# Interface edits in a minibinder against anaerobic ribonucleoside-triphosphate reductase-activating protein

Target, from Escherichia coli O157:H7: MNYHQYYPVDIVNGPGTRCTLFVSGCVHECPGCYNKSTWRVNSGQPFTKAMEDQIINDLNDTRIKRQGISLSGGDPLHPQNVPDILKLVQRIRAECPGKDIWVWTGYKLDELNAAQMQVVDLINVLVDGKFVQDLKDPSLIWRGSSNQVVHHLR

Starting binder, 72 residues: GFYYDEEEEEEFKEFQRTKEKLFKILEILLLLIHEEGEGESKEEIEKKQEEVTEKAKNFLKNKFPKFWYHNQ

A model of the two together, with the target as the first chain:
């Protein structure tokens, strides 16, 4: 998989101080989305083992207390991203105790396949649904339109 | 992820640019607080770091109120 941006310290994309990874690739092509440049799966840069190692090290860095990681950008649950995302999430659960995992996806929870659900079974919060311009509500937290739902899974 | 008219798109780009700069500065400040806190308790260092992050959040919220809530 590819990613556009990694923030070792982020205070905007979820609760607390976080790591945030913005992946490439989106099948939804949502009208009115600010992140249109992330729709192509081959855009951005390769998600290397060195990048994965950096995320693990940042989450475990006791010099800066982080609550967890946010996975967003294009779509972390894009079929081409799922193998790398699953590996990352599994490693975080094994090596980063006490850190939460938040995922944004344009899919709906009830339409996810078995491979996507392997990721969902290991995360704390899923924000599901496409951005819909006609349902835009700036007062919503963690989401842009009222059709999207914040699922506190565990 | 919102689509806005041309004026809001420019404001969003400024929010993104400011956010990226602030996150880099904040990482440095949090590490400096840790280094200068040698001899302080972990709890006291974390309290100082939390105070700085709250100031950074308030700065973004006050300057870019349109974009704060949908990405939190």
């Amino acid at each position: 998989m590819n990613y556009h941006q990694y923030y070792p310290v982020d205070i905007v994309n979820g609760p607390g101080t976080r790591c945030t990874l913005f992946v490439s690739g989106c099948v939804h092509e949502c009208p009115g989305c600010y992140n249109k440049s992330t729709w192509r799966v081959n855009s951005g840069q390769p998600f290397t083992k060195a990048m994965e190692d950096q995320i693990i090290n940042d989450l475990n860095d006791t010099r800066i207390k982080r609550q967890g990681i946010s996975l967003s950008g294009g779509d972390p649950l894009h079929p081409q991203n799922v193998p790398d995302i699953l590996k990352l999430v599994q490693r975080i659960r094994a090596e980063c105790p006490g850190k939460d995992i938040w995922v944004w996806t344009g899919y709906k929870l009830d339409e996810l396949n078995a491979a996507q659900m392997q990721v969902v079974d290991l995360i704390n919060v899923l924000v599901d649904g496409k951005f819909v311009q006609d349902l835009k509500d700036p007062s919503l937290i963690w989401r842009g339109s009222s059709n999207q739902v914040v699922h506190h899974l565990r | 992820g919102f689509y806005y008219d041309e004026e809001e798109e420019e404001e969003f780009k400024e929010f993104q640019r400011t956010k990226e700069k602030l996150f880099k500065i904040l990482e440095i400040l949090l590490l400096l607080i840790h280094e200068e806190g040698e001899g302080e308790s972990k709890e006291e260092i974390e309290k100082k770091q939390e105070e700085v992050t709250e100031k950074a959040k308030n700065f973004l919220k006050n300057k870019f109120p349109k974009f704060w809530y949908h990405n939190q």

The site on this activating protein centred on its Tyr7 to Val12 segment, most of which is loop. Binder helix 1 lay along this segment, both helices reached the target loop from Arg63 to Lys65, and the binder's terminal loops touched target Tyr34, Lys136, Ile141 and Trp142, among others. All structures and binding effects were computed; none was measured. Each design was made from, and compared with, the best so far, called the incumbent.

## 1. Y3Q and E20N

Binder Tyr3, in the N-terminal loop, grazed target Tyr34 and Gln133, while Glu20 in helix 1 hydrogen-bonded to target Tyr7. Editing both was predicted to be neutral, and the starting design remained the incumbent. Gln3 made no lasting contact, and Asn20 kept the hydrogen bond, suggesting that this bond did not need a negative charge.

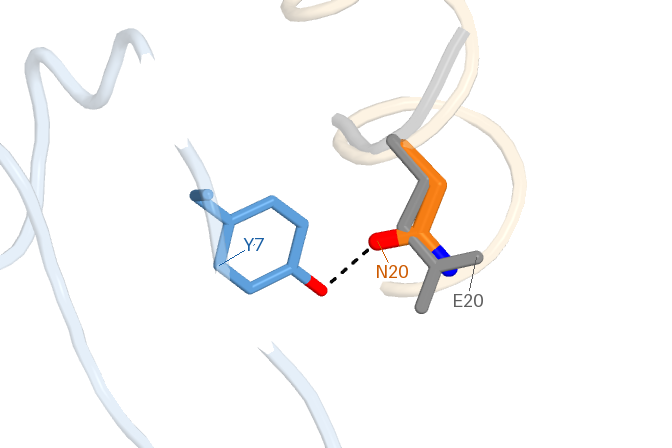
E20N beside target Tyr7, with the old side chain gray, the new one orange and the target blue. Here and below, any dashes link polar atoms that lie close in one sampled model; the text follows the consensus of the predictions, so the two can differ.

## 2. E20D and F23L

In binder helix 1, Glu20 bonded to target Tyr7, and Phe23 lay across target Tyr7 and Val9 through Val12. Computed binding stayed about level, so neither edit was kept. Asp20 still bonded to Tyr7, while the smaller Leu23 touched target Tyr7, Asp10 and Ile11. The aromatic ring's wider coverage apparently added little.

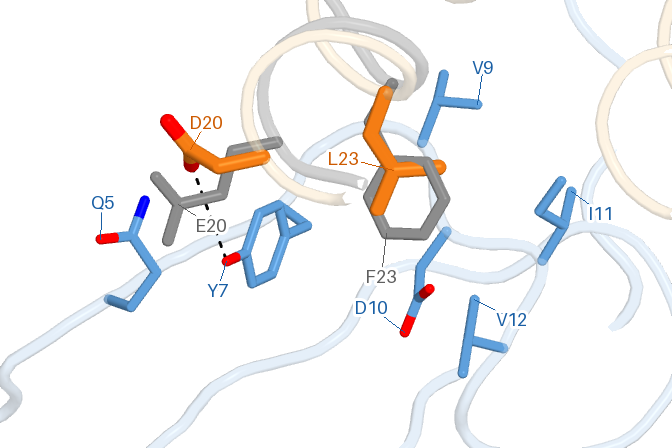
F23L and E20D with target Gln5, Tyr7 and Val9 through Val12.

## 3. Y3Q, F23Q and W68Y

Binder Tyr3 was peripheral, Phe23 covered the central target segment, and Trp68, in the C-terminal loop, rested on target Val12. Computed binding went up, and this design became the incumbent.

Gln23 hydrogen-bonded to the backbone of target Val9 and Ile11. Tyr68 stayed against Val12 and also bonded to the Ile11 backbone, while Gln3 had no stable partner. Elsewhere, binder Glu8 formed a salt bridge with target Lys136, and binder Lys57 bonded to the backbone of target Gly16. Satisfying the loop's exposed backbone groups plausibly helped, although the edits were not separated here.

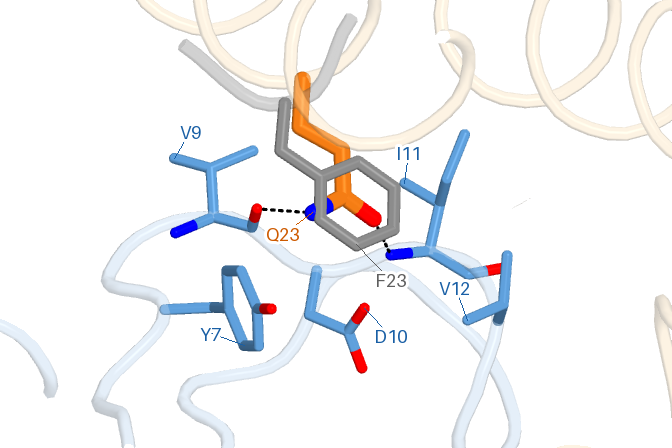
F23Q with target Tyr7 and Val9 through Val12.

## 4. Q3Y, Q23L and H34Y

Binder Gln3 had no regular contact, Gln23 bonded to the target backbone, and His34 in helix 1 leaned on target Arg63. The combination was predicted to be deleterious and was dropped. Tyr3 bonded to target Arg40 and binder Tyr34 still touched Arg63, but Leu23 could only pack, and binder Glu20 lost target Tyr7. The missing hydrogen bonds at position 23 were a likely cause.

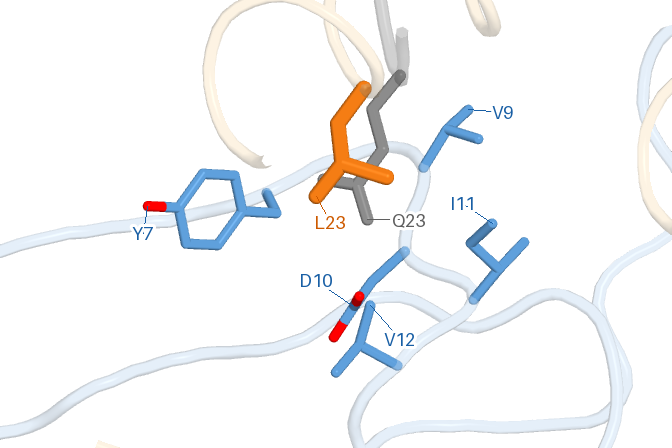
Q23L with target Tyr7 and Val9 through Val12.

## 5. E27K, K63R and Y68F

Binder Glu27 in helix 1 touched target Val9, Lys63 in helix 2 had no lasting contact, and Tyr68 bonded to the target Ile11 backbone. These edits were predicted to be neutral, and the incumbent stood. Lys27 still touched Val9, binder Arg63 remained unengaged, and Phe68 kept target Val12 without the hydrogen bond. Neither the charge at 27 nor the hydroxyl at 68 seemed critical.

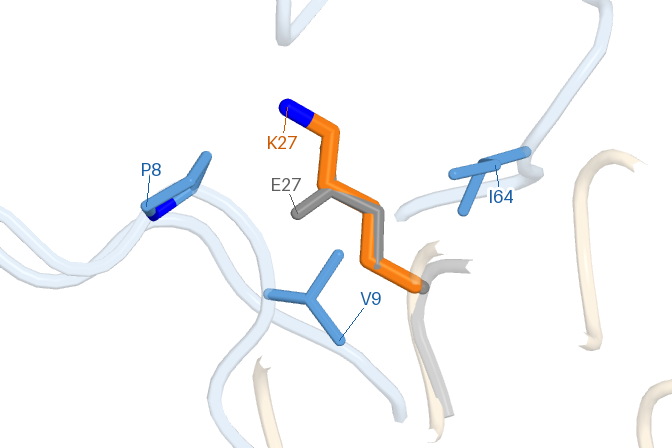
E27K with target Pro8, Val9 and Ile64.

## 6. Q23K

Binder Gln23, which bridged the backbone of target Val9 and Ile11, was edited alone. The result was a large predicted loss, and glutamine was retained. Lys23 formed a salt bridge with target Asp10 but made neither backbone bond, and binder Lys19 and Leu26 lost target Val12 and Val9, respectively. An amide both donates and accepts hydrogen bonds, whereas lysine only donates, which may explain why it could not substitute.

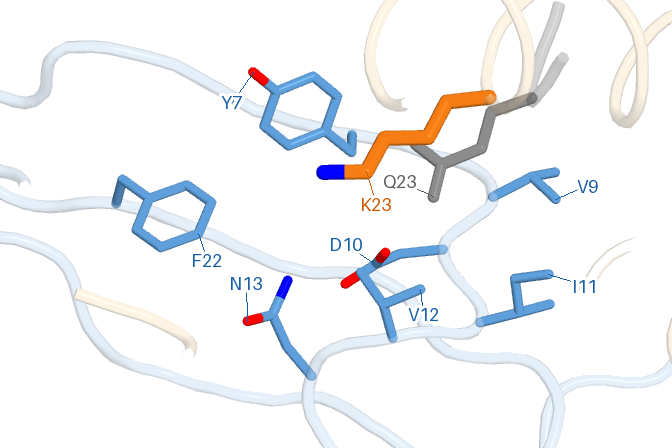
Q23K with target Tyr7, Val9 through Asn13, and Phe22.

## 7. G1Y, Q23V and L30D

Binder Gly1 had no stable contact, Gln23 held the target backbone, and Leu30 in helix 1 lay against target Ile64. Computed binding went down, and the edits were discarded. Tyr1 found no partner, Val23 touched only target Val9, and Asp30 stayed beside Ile64. Losing the amide, placing a charge against a hydrophobic side chain, or both could have been responsible.

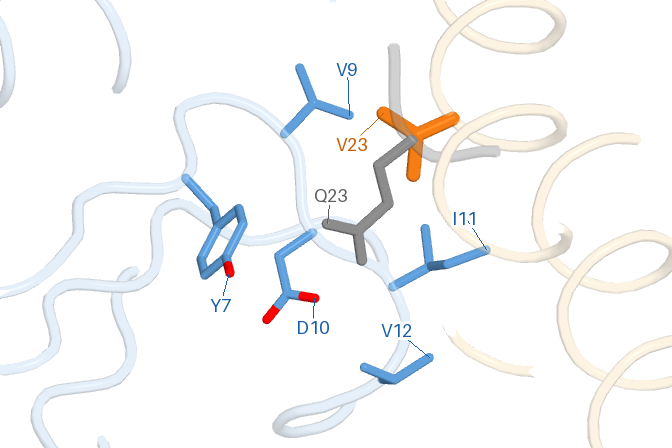
Q23V with target Tyr7 and Val9 through Val12.

## 8. E8D, E27M and E46M

Binder Glu8 in helix 1 and Glu46 in helix 2 formed salt bridges with target Lys136 and Lys65, respectively, and Glu27 touched target Val9. Predicted binding hardly moved, leaving the incumbent in place. Both bridges disappeared, although Met46 still lay against Lys65 and Met27 added target Pro8. The bridges were probably minor, unless the new packing offset their loss.

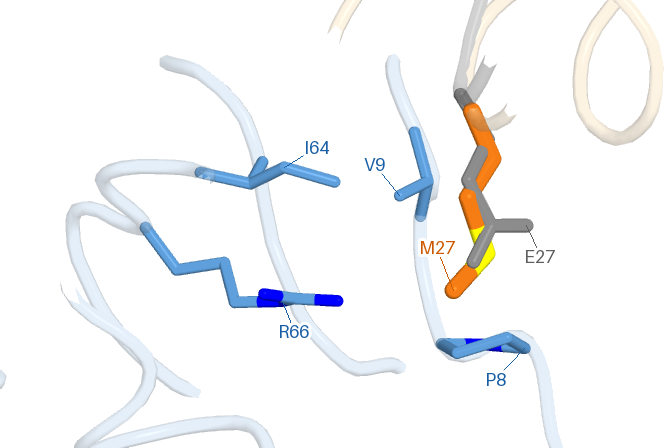
E27M with target Pro8, Val9, Ile64 and Arg66.

## 9. Y68F

This edit removed only the hydroxyl through which binder Tyr68 bonded to the target Ile11 backbone. It was predicted to be neutral and was not adopted. Phe68 remained on target Val12, as in design 5. The bond therefore appeared dispensable, perhaps because it only just repaid the cost of removing water from the hydroxyl.

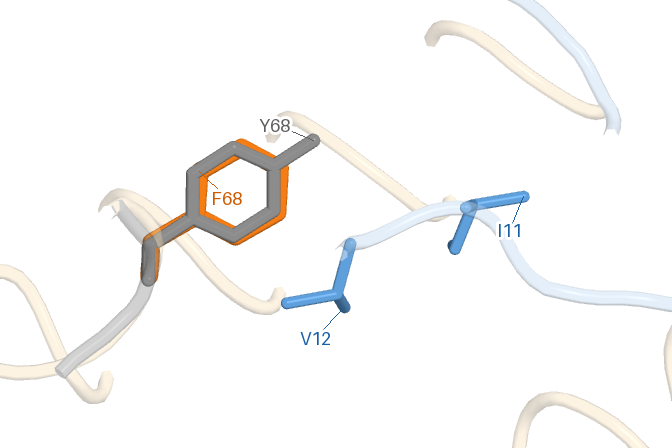
Y68F with target Ile11 and Val12.

## 10. Q23R and L30W

Larger side chains replaced binder Gln23, on the target backbone, and Leu30, on target Ile64. Computed binding went down sharply, and the incumbent was kept. Trp30 spread over target Val9, Ile11, Thr17 and Ile64, but Arg23 touched only Val9, and binder Glu20 and Leu26 lost target Tyr7 and Val9, respectively. The lost backbone bonds again offered an explanation, though crowding by tryptophan could not be excluded.

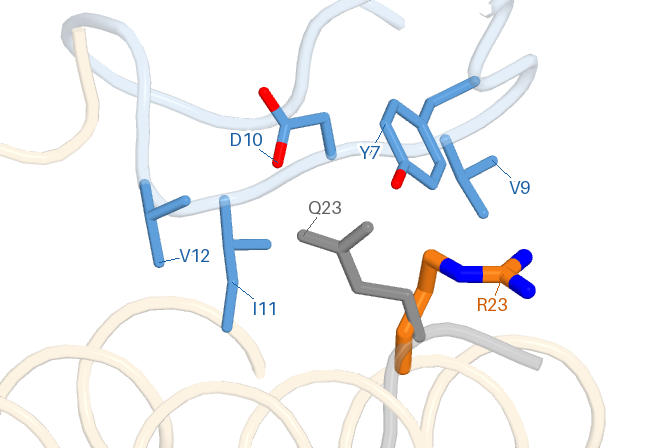
Q23R with target Tyr7 and Val9 through Val12.

## 11. N71D

Binder Asn71, in the C-terminal loop, only brushed target Val12, Asn13 and Phe22. The edit gave a slight predicted gain and was carried forward. Asp71 settled against Val12 and Asn13, hydrogen-bonded to Asn13, and bonded through its own backbone to target Asn35. Aspartate is similar in size to asparagine but a stronger acceptor, which may have suited this amide-bearing patch.

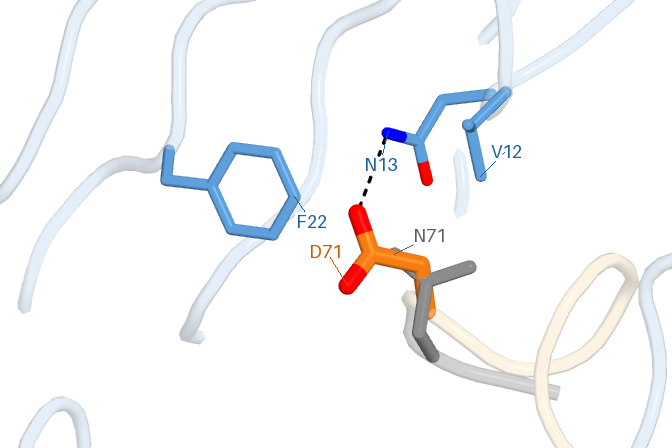
N71D with target Val12, Asn13 and Phe22.

## 12. E50D and T53V

In binder helix 2, Glu50 had no consistent partner, and Thr53 lightly touched target Ile11 and Thr17. Together the edits were expected to help slightly, and both entered the incumbent. Asp50 formed a salt bridge with target Lys65, while Val53 remained in marginal contact. Binder Gln49 and Lys57 gained bonds to the backbone of target Lys65 and Ile11, respectively. The helix may have seated better, but neither edit could be credited alone.

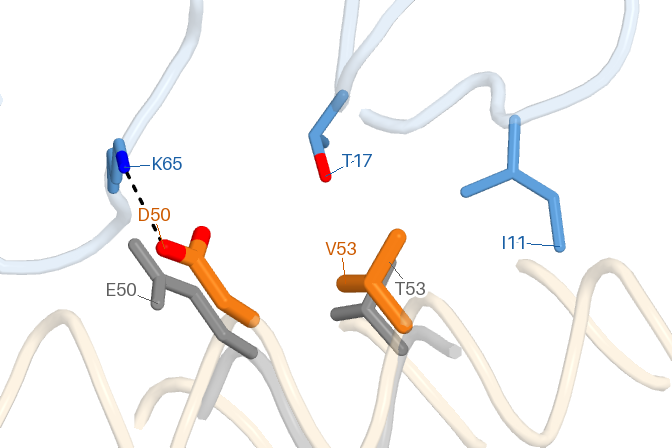
T53V and E50D with target Ile11, Thr17 and Lys65.

## 13. Q72N

The binder's last residue, Gln72, hydrogen-bonded to target Asn13 and Asn35 and rested on Trp104. Shortening it left computed binding essentially unchanged, so glutamine stayed. Asn72 bonded to target Asn13, Ser72 and Trp104, but the Asn35 bond was lost, as was a bond from binder His70 to the target Pro138 backbone. This looked like an even exchange of polar contacts.

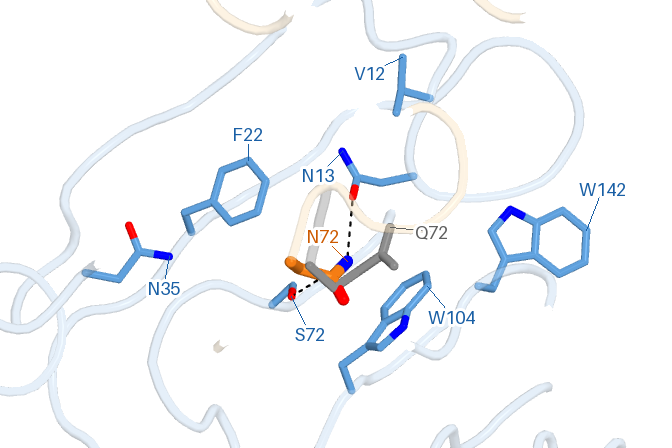
Q72N with target residues including Asn13, Asn35, Ser72 and Trp104.

## 14. E27K, I28E and H34Y

Along binder helix 1, Glu27 touched target Val9, Ile28 made no lasting contact, and His34 met target Arg63. The set was predicted to be neutral and was not retained. Binder Lys27 and Tyr34 kept the same partners, and Glu28 gained none, suggesting that these positions tolerated varied chemistry.

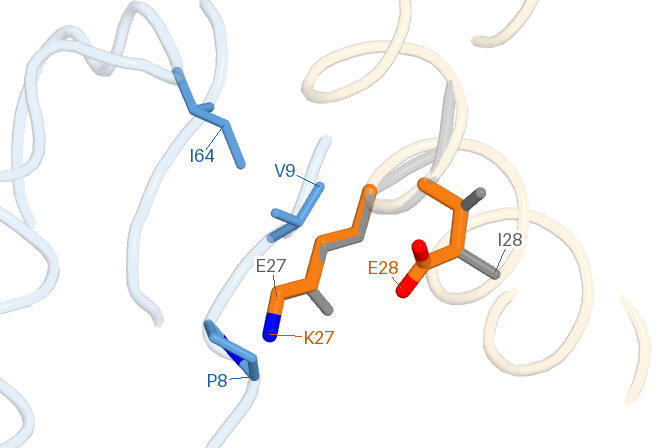
E27K and I28E with target Pro8, Val9 and Ile64.

## 15. Q23N

This edit kept the amide with which binder Gln23 bonded to the backbone of target Val9 and Ile11, but shortened the side chain by one methylene. It was predicted to be strongly deleterious and was rejected. Asn23 bonded to target Asp10 and the Ile11 backbone, but no longer to Val9. Binder Phe15 and Leu26 also lost target Val12 and Val9, respectively. The amide apparently needed glutamine's reach to bridge the loop without disturbing nearby packing.

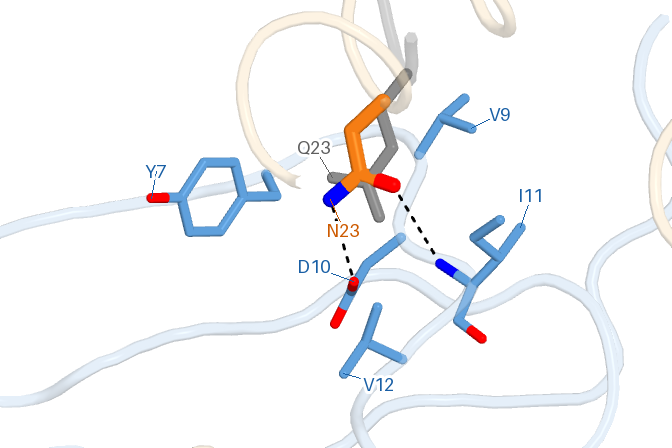
Q23N with target Tyr7 and Val9 through Val12.

## Final design and target preferences

Design 12 was the best overall, carrying Y3Q, F23Q, E50D, T53V, W68Y and N71D. It showed a large predicted gain over the start, and its interface was modelled with confidence.

Final binder: GFQYDEEEEEEFKEFQRTKEKLQKILEILLLLIHEEGEGESKEEIEKKQDEVVEKAKNFLKNKFPKFYYHDQ

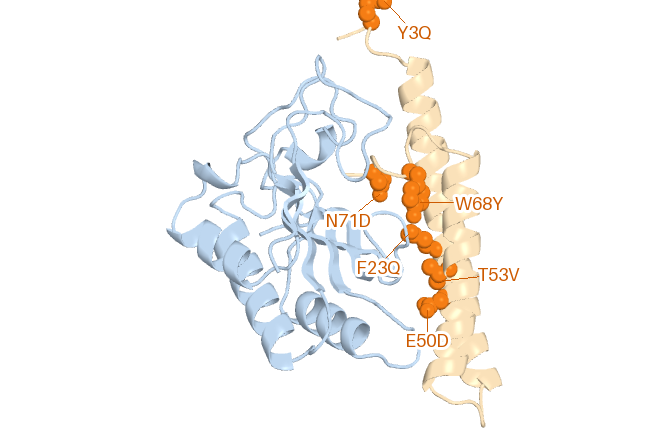
The final complex, with the target pale blue, the binder pale orange and side chains that differ from the start as orange spheres.

The predictions most clearly favored glutamine at binder position 23, bonded to the backbone of target Val9 and Ile11. Every design that replaced it showed a predicted loss, and the isolated lysine and asparagine edits showed large ones. Around it, binder Phe15, Leu26 and Leu60 provided hydrophobic cover for target Val9, Ile11 and Val12, and binder Leu30 and Leu31 covered target Ile64, although none was edited alone.

Smaller predicted gains favored aspartate at binder position 71, facing target Asn13, and the pairing of Val53 with Asp50, the latter facing target Lys65. Binder Gln49, Lys57, Tyr69 and His70 added further bonds to the target backbone. Tyrosine and phenylalanine served about equally at binder position 68, positions 20 and 72 accepted related polar side chains, and positions 27 and 34 were permissive.

The predictions argued against trading the backbone bonds at position 23 for hydrophobic packing, a salt bridge or a shorter amide. Aspartate and tryptophan at binder position 30 also warranted caution, though each was tried only alongside the loss of Gln23.